Scientist: The target is a bacterial DUF6036 domain-containing protein, with this sequence: MDPGPFASALAALSRAEVRYLVVGGVACVLNGFVRTTEDIDLLVDAAPENIRRLLDTLATLGEGHARELCVADFTDEEGAIRLVEDFPIDLFTRMGGKRYADMLRFQKLHPGEAAIPFVDVEGLILLKSASRRPQDQSDVEALRRLRRDG

The starting minibinder is: NPLTPKEFIEEMAEKLSKRVFSYPKFLKDFIEQVEKLPEDEEVKEFLKKFEEVLEEKGIDFMIDFIEELIDKAESMSLEEFLEYLRKKLSQ

Colleague: Every structure and outcome here is a computed prediction, with no laboratory measurement behind it.

Scientist: What happens with Val20Glu and Glu56Ser in the binder?

Colleague: Predicted binding is reduced. Val20, on the binder's strand, rests against the target's His65, Glu68 and Leu69, while Glu56, in the third helix, only grazes the target's Arg132. The variant has no reliable placement, so its contacts are unknown. A carboxylate beside Glu68 could be repelled, though either replacement may be responsible. The starting design stays as the reference.

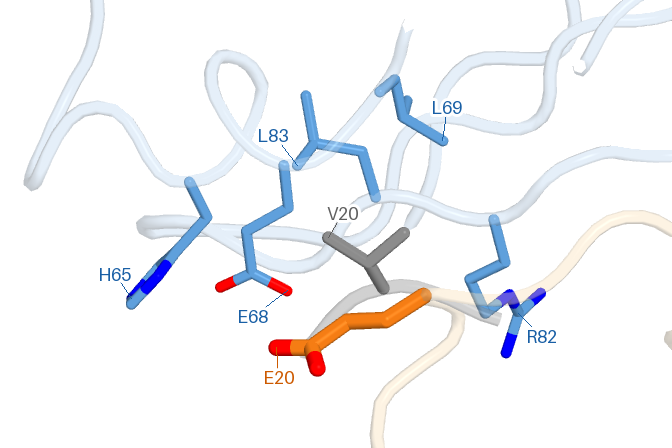
Val20Glu overlaid on the earlier pose near the target's His65, Glu68 and Leu69, with the old side chain gray, the new one orange and target residues blue. In every panel, a dashed line is a polar contact in that particular model; the text counts only contacts that most of the models share.

Scientist: And Phe21Lys with Lys28Tyr?

Colleague: The modelled interaction gets weaker. The binder's Phe21 makes a backbone hydrogen bond with the target's Arg82 and leans against that residue, while Lys28, in the second helix, just brushes the target's Glu77. No convincing complex emerges. Lysine at 21 would put a positive charge beside an arginine, and tyrosine at 28 removes one near a glutamate, so both are plausible causes.

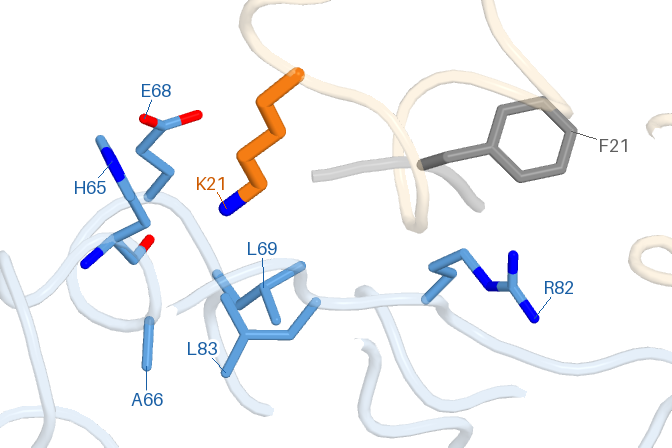
Phe21Lys overlaid on the earlier pose, with the target's His65, Leu69 and Arg82 among the residues drawn.

Scientist: What about Phe21Ser with Tyr23Val?

Colleague: This pair reduces predicted binding. Tyr23, at the start of the binder's second helix, covers the target's Gly79 and Ala80 and hydrogen bonds to Ala80, backbone to backbone. The variant's position on the target is uncertain. Both aromatic rings give way to small side chains, which probably costs contact surface, but their effects can't be separated.

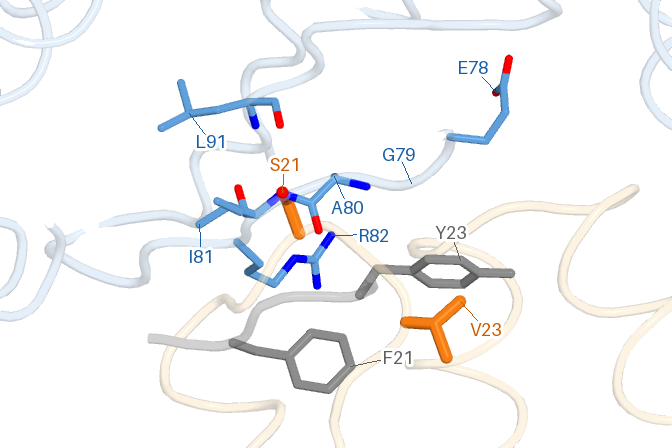
Phe21Ser and Tyr23Val overlaid on the earlier pose near the target's Gly79, Ala80 and Arg82.

Scientist: How does Val20Gln fare alone?

Colleague: The interaction is weaker in the model, and no dependable pose is found. Glutamine is neutral, so charge repulsion can't explain both results at this position. More likely, the patch formed by the target's His65, Glu68 and Leu69 prefers a compact, nonpolar side chain. Valine's branched shape also suits a strand.

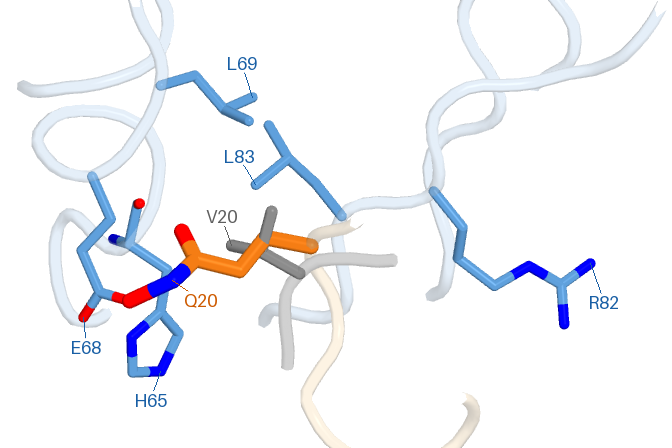
Val20Gln beside the target's His65, Glu68 and Leu69.

Scientist: What do Lys28Arg and Glu55Met do?

Colleague: Predicted binding is improved, and this variant becomes the reference. Where lysine hardly reached the target's Glu77, Arg28 forms a salt bridge, perhaps helped by its longer reach and broad charged end. Position 55, in the third helix, has no lasting target contact before or after. Elsewhere, the binder's Glu56 settles against the target's Arg132, and Tyr23 stops packing against Ala80. The salt bridge is an attractive explanation, but the pair shares the credit.

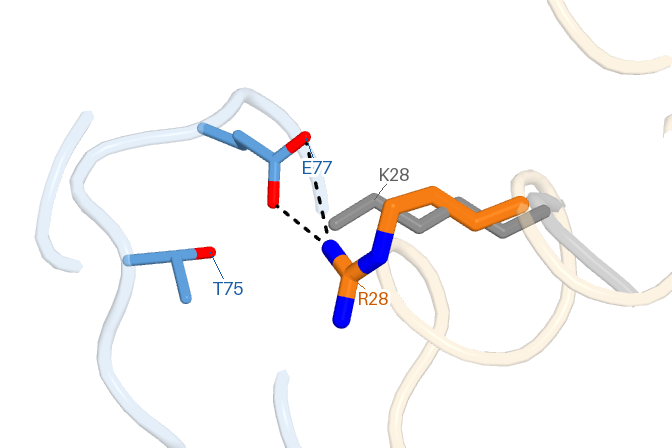
Lys28Arg with the target's Thr75 and Glu77.

Scientist: Where do Phe21Tyr and Pro38Ala take it?

Colleague: To a much stronger modelled interaction, so both carry forward into a new reference. In the previous one, Phe21 holds the target's Arg82 only by its backbone hydrogen bond. Tyr21 keeps that bond and also packs against the arginine, a good partner for an electron-rich ring. Position 38, in the second helix, makes no consistent target contact either way, though alanine may steady the helix. The binder's Met55 now meets the target's Glu78, while Tyr23 lifts away from Gly79. Neither replacement is isolated.

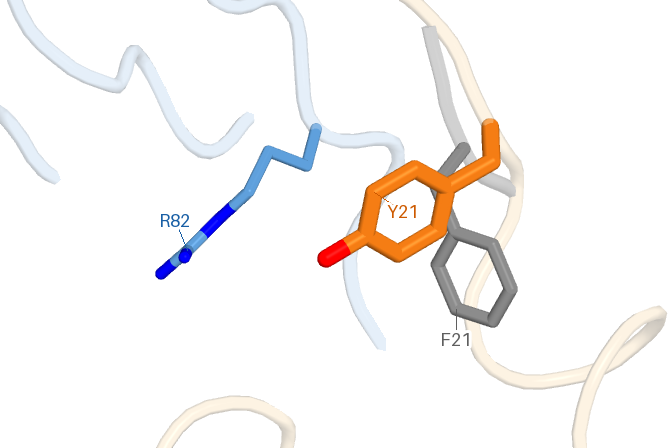
Phe21Tyr next to the target's Arg82.

Scientist: What comes of Pro24Arg with Arg28Val?

Colleague: Predicted binding is sharply reduced. The binder's Pro24 nestles against the target's loop at Glu77 and Gly79, and Arg28 pairs with Glu77. Valine can't make that salt bridge, and a long, flexible arginine may fit poorly where proline sits. With no trustworthy pose, that remains inference.

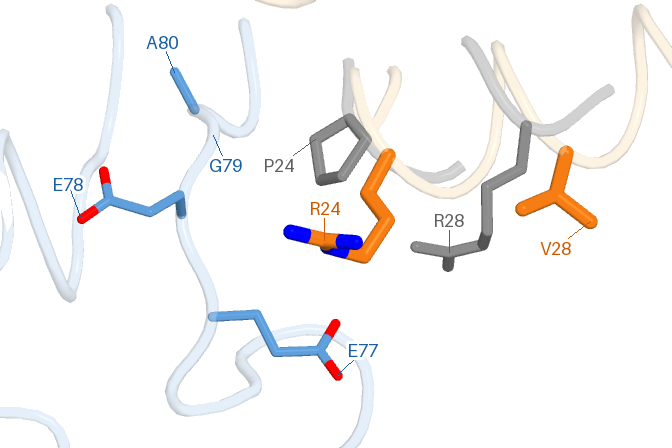
Pro24Arg and Arg28Val beside the target's loop from Glu77 to Ala80.

Scientist: And Arg19Tyr together with Ser22Val?

Colleague: The modelled interaction gets far weaker, with no clear docking position. Arg19, in the loop before the binder's strand, lies against the target's His65 and Val84. It pairs backbones with Val84 and also hydrogen bonds to the backbone of Val84 and Glu85, a network tyrosine is unlikely to reproduce fully. Ser22, on the strand, only skims the target's Ala80 and Ile81, and valine might crowd that spot. Either could account for the loss.

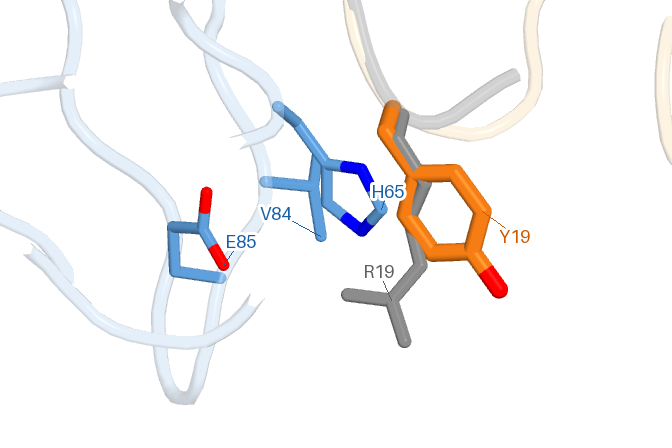
Arg19Tyr with the target's His65, Val84 and Glu85.

Scientist: What does Pro24His do by itself?

Colleague: It greatly reduces predicted binding, leaving no credible pose. Here the binder's Arg28 is still present, so losing the proline is enough. Its small, rigid ring probably fits the target's Glu77 and Gly79 closely while shaping the start of the helix, and histidine may do neither.

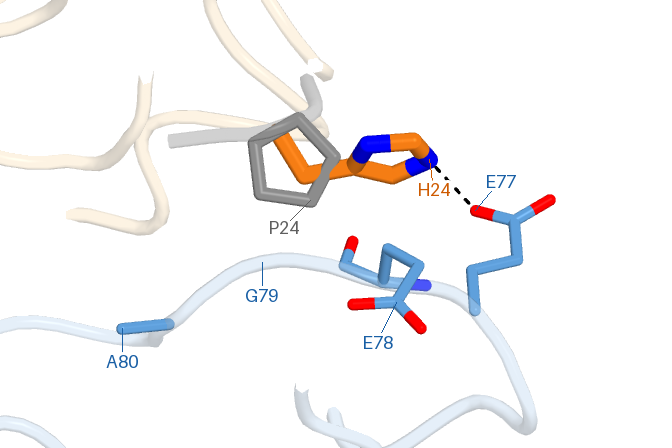
Pro24His near the target's Glu77, Glu78, Gly79 and Ala80.

Scientist: And Ser22Leu alone?

Colleague: A much weaker interaction is predicted, and the variant can't be placed with confidence. Serine's light contact with the target's Ala80 and Ile81 might suggest a gap to fill, yet this result suggests the position needs to stay small or polar. Leucine could hold the binder's strand away from the target's.

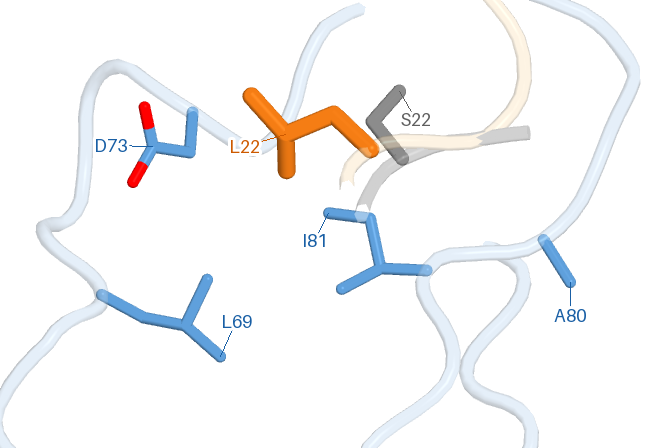
Ser22Leu among the target's Leu69, Asp73, Ala80 and Ile81.

Scientist: How about Met55His with Glu56Trp?

Colleague: Predicted binding is reduced. His55 touches the target's Glu78, as methionine does. In the reference, the binder's Glu56 both packs against the target's Arg132 and forms a salt bridge with it, whereas Trp56 lies against Ala130 and Ser131 instead. Those new contacts may not make up for the lost charge pair, although histidine could also contribute.

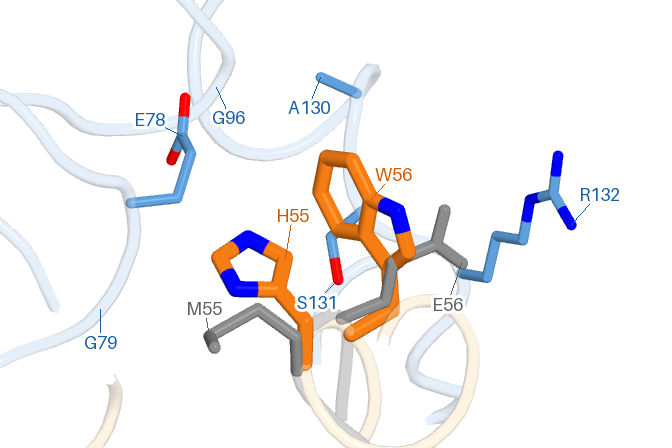
Glu56Trp and Met55His with target residues including Glu78, Ala130, Ser131 and Arg132.

Scientist: What is the effect of Tyr23Met?

Colleague: The modelled interaction weakens greatly. Both tyrosine and methionine make the backbone hydrogen bond to the target's Ala80, so the contacts don't explain the drop. Perhaps the ring supports the binder's own structure where strand meets helix.

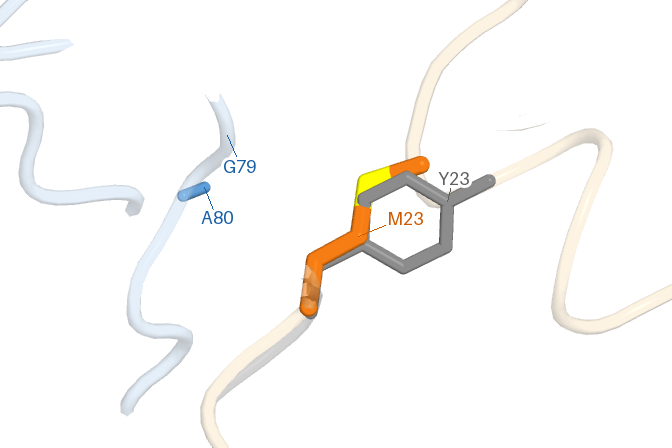
Tyr23Met beside the target's Gly79 and Ala80.

Scientist: And Lys18Glu?

Colleague: It improves predicted binding, and the variant is now the reference. Position 18, in the loop before the binder's strand, has only a glancing contact with the target's Val84 as either residue. No new contact accounts for the gain. The reversed charge may act at longer range or within the binder.

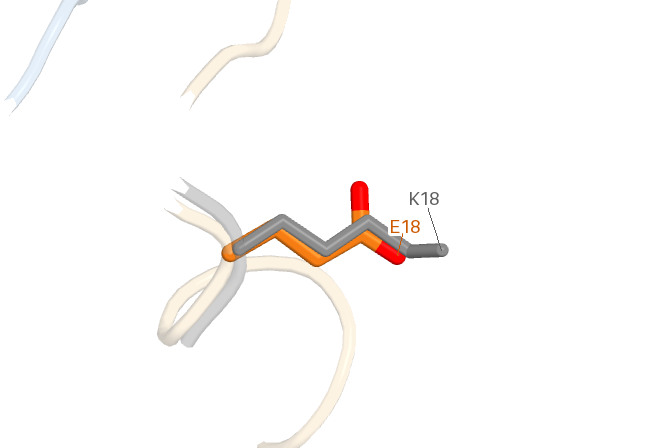
Lys18Glu, with no target residue near enough to be drawn.

Scientist: What happens with Tyr23Phe and Glu39Pro?

Colleague: Predicted binding is essentially unchanged, and neither replacement is kept. Phe23 retains the backbone hydrogen bond to the target's Ala80, and position 39, in a binder loop, has no stable target contact in either form. Set beside the methionine result, this suggests that the ring at 23 matters more than the hydroxyl, provided the two replacements aren't offsetting each other.

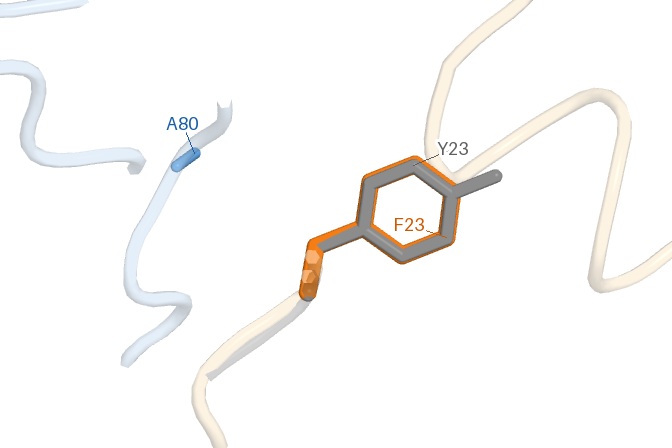
Tyr23Phe next to the target's Ala80.

Scientist: What about Ser22Ile with Ile63Asp?

Colleague: The modelled interaction gets much weaker, even though both positions gain contacts. Ile22 presses against the target's Leu69, Asp73 and Ile81, where serine just grazes Ala80 and Ile81. In the binder's fourth helix, Asp63 makes a salt bridge with the target's Arg82, which isoleucine scarcely touches. Bulk at 22 may again be the problem, as with leucine, or aspartate may cost the binder some hydrophobic packing of its own. Extra contacts need not mean a better fit.

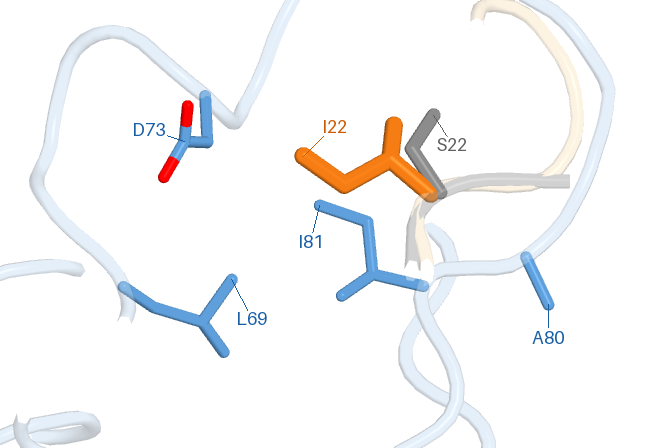
Ser22Ile among the target's Leu69, Asp73, Ala80 and Ile81.

Scientist: And Pro24Leu with Lys57Trp?

Colleague: Predicted binding is heavily reduced, and no pose is reliable. Leucine replaces the proline that fits against the target's Glu77 and Gly79. The binder's Lys57, in the third helix, hydrogen bonds through its backbone to the target's Arg133, which tryptophan could in principle do too. The other results at 24 make the loss of proline the likelier cause, but tryptophan may add to it.

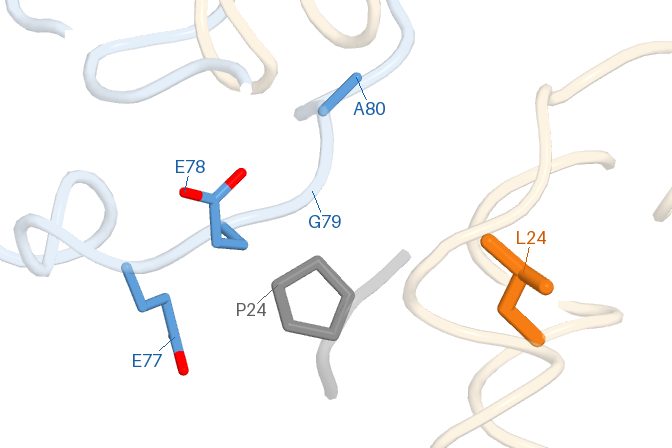
Pro24Leu overlaid on the earlier pose near the target's loop from Glu77 to Ala80.

Scientist: Which design comes out best overall?

Colleague: The reference carrying Lys18Glu, Phe21Tyr, Lys28Arg, Pro38Ala and Glu55Met. Its predicted binding is greatly improved over the start, and its interface is modelled with confidence. Its sequence is: NPLTPKEFIEEMAEKLSERVYSYPKFLRDFIEQVEKLAEDEEVKEFLKKFEEVLMEKGIDFMIDFIEELIDKAESMSLEEFLEYLRKKLSQ

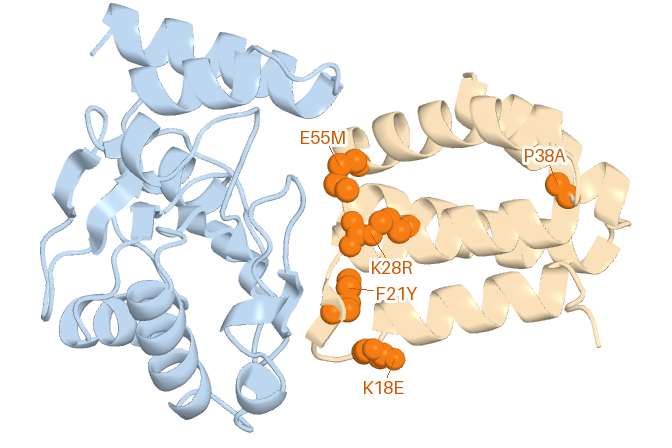
The whole final complex, with the target pale blue, the binder pale orange and side chains that differ from the start as orange spheres.

Scientist: So what does this target want from a binder?

Colleague: The predictions favor a binder that pairs backbone to backbone with the target's Val84, Arg82 and Ala80, through positions 19, 21 and 23. Along that stretch they favor arginine at 19, a compact nonpolar residue at 20 against His65, Glu68 and Leu69, and tyrosine at 21 against Arg82. Next come a small serine at 22, an aromatic ring at 23, and proline at 24 against Glu77 and Gly79.

Around that core, the best model has complementary charges: the binder's Lys25 with the target's Asp73, Arg28 with Glu77, Glu56 with Arg132, and Asp60 with Arg82. The binder's Met55 and Ile59 add packing against Glu78 and Arg82, and glutamate is favored at 18 for reasons the contacts don't reveal. The evidence at 19, 21, 28, 55 and 56 comes from paired replacements, and 25, 59 and 60 are untested.

The predictions disfavor long polar residues at 20, larger hydrophobic ones at 22, losing the ring at 23 and replacing the proline at 24. More tentatively, they argue against giving up the salt bridges at 28 and 56.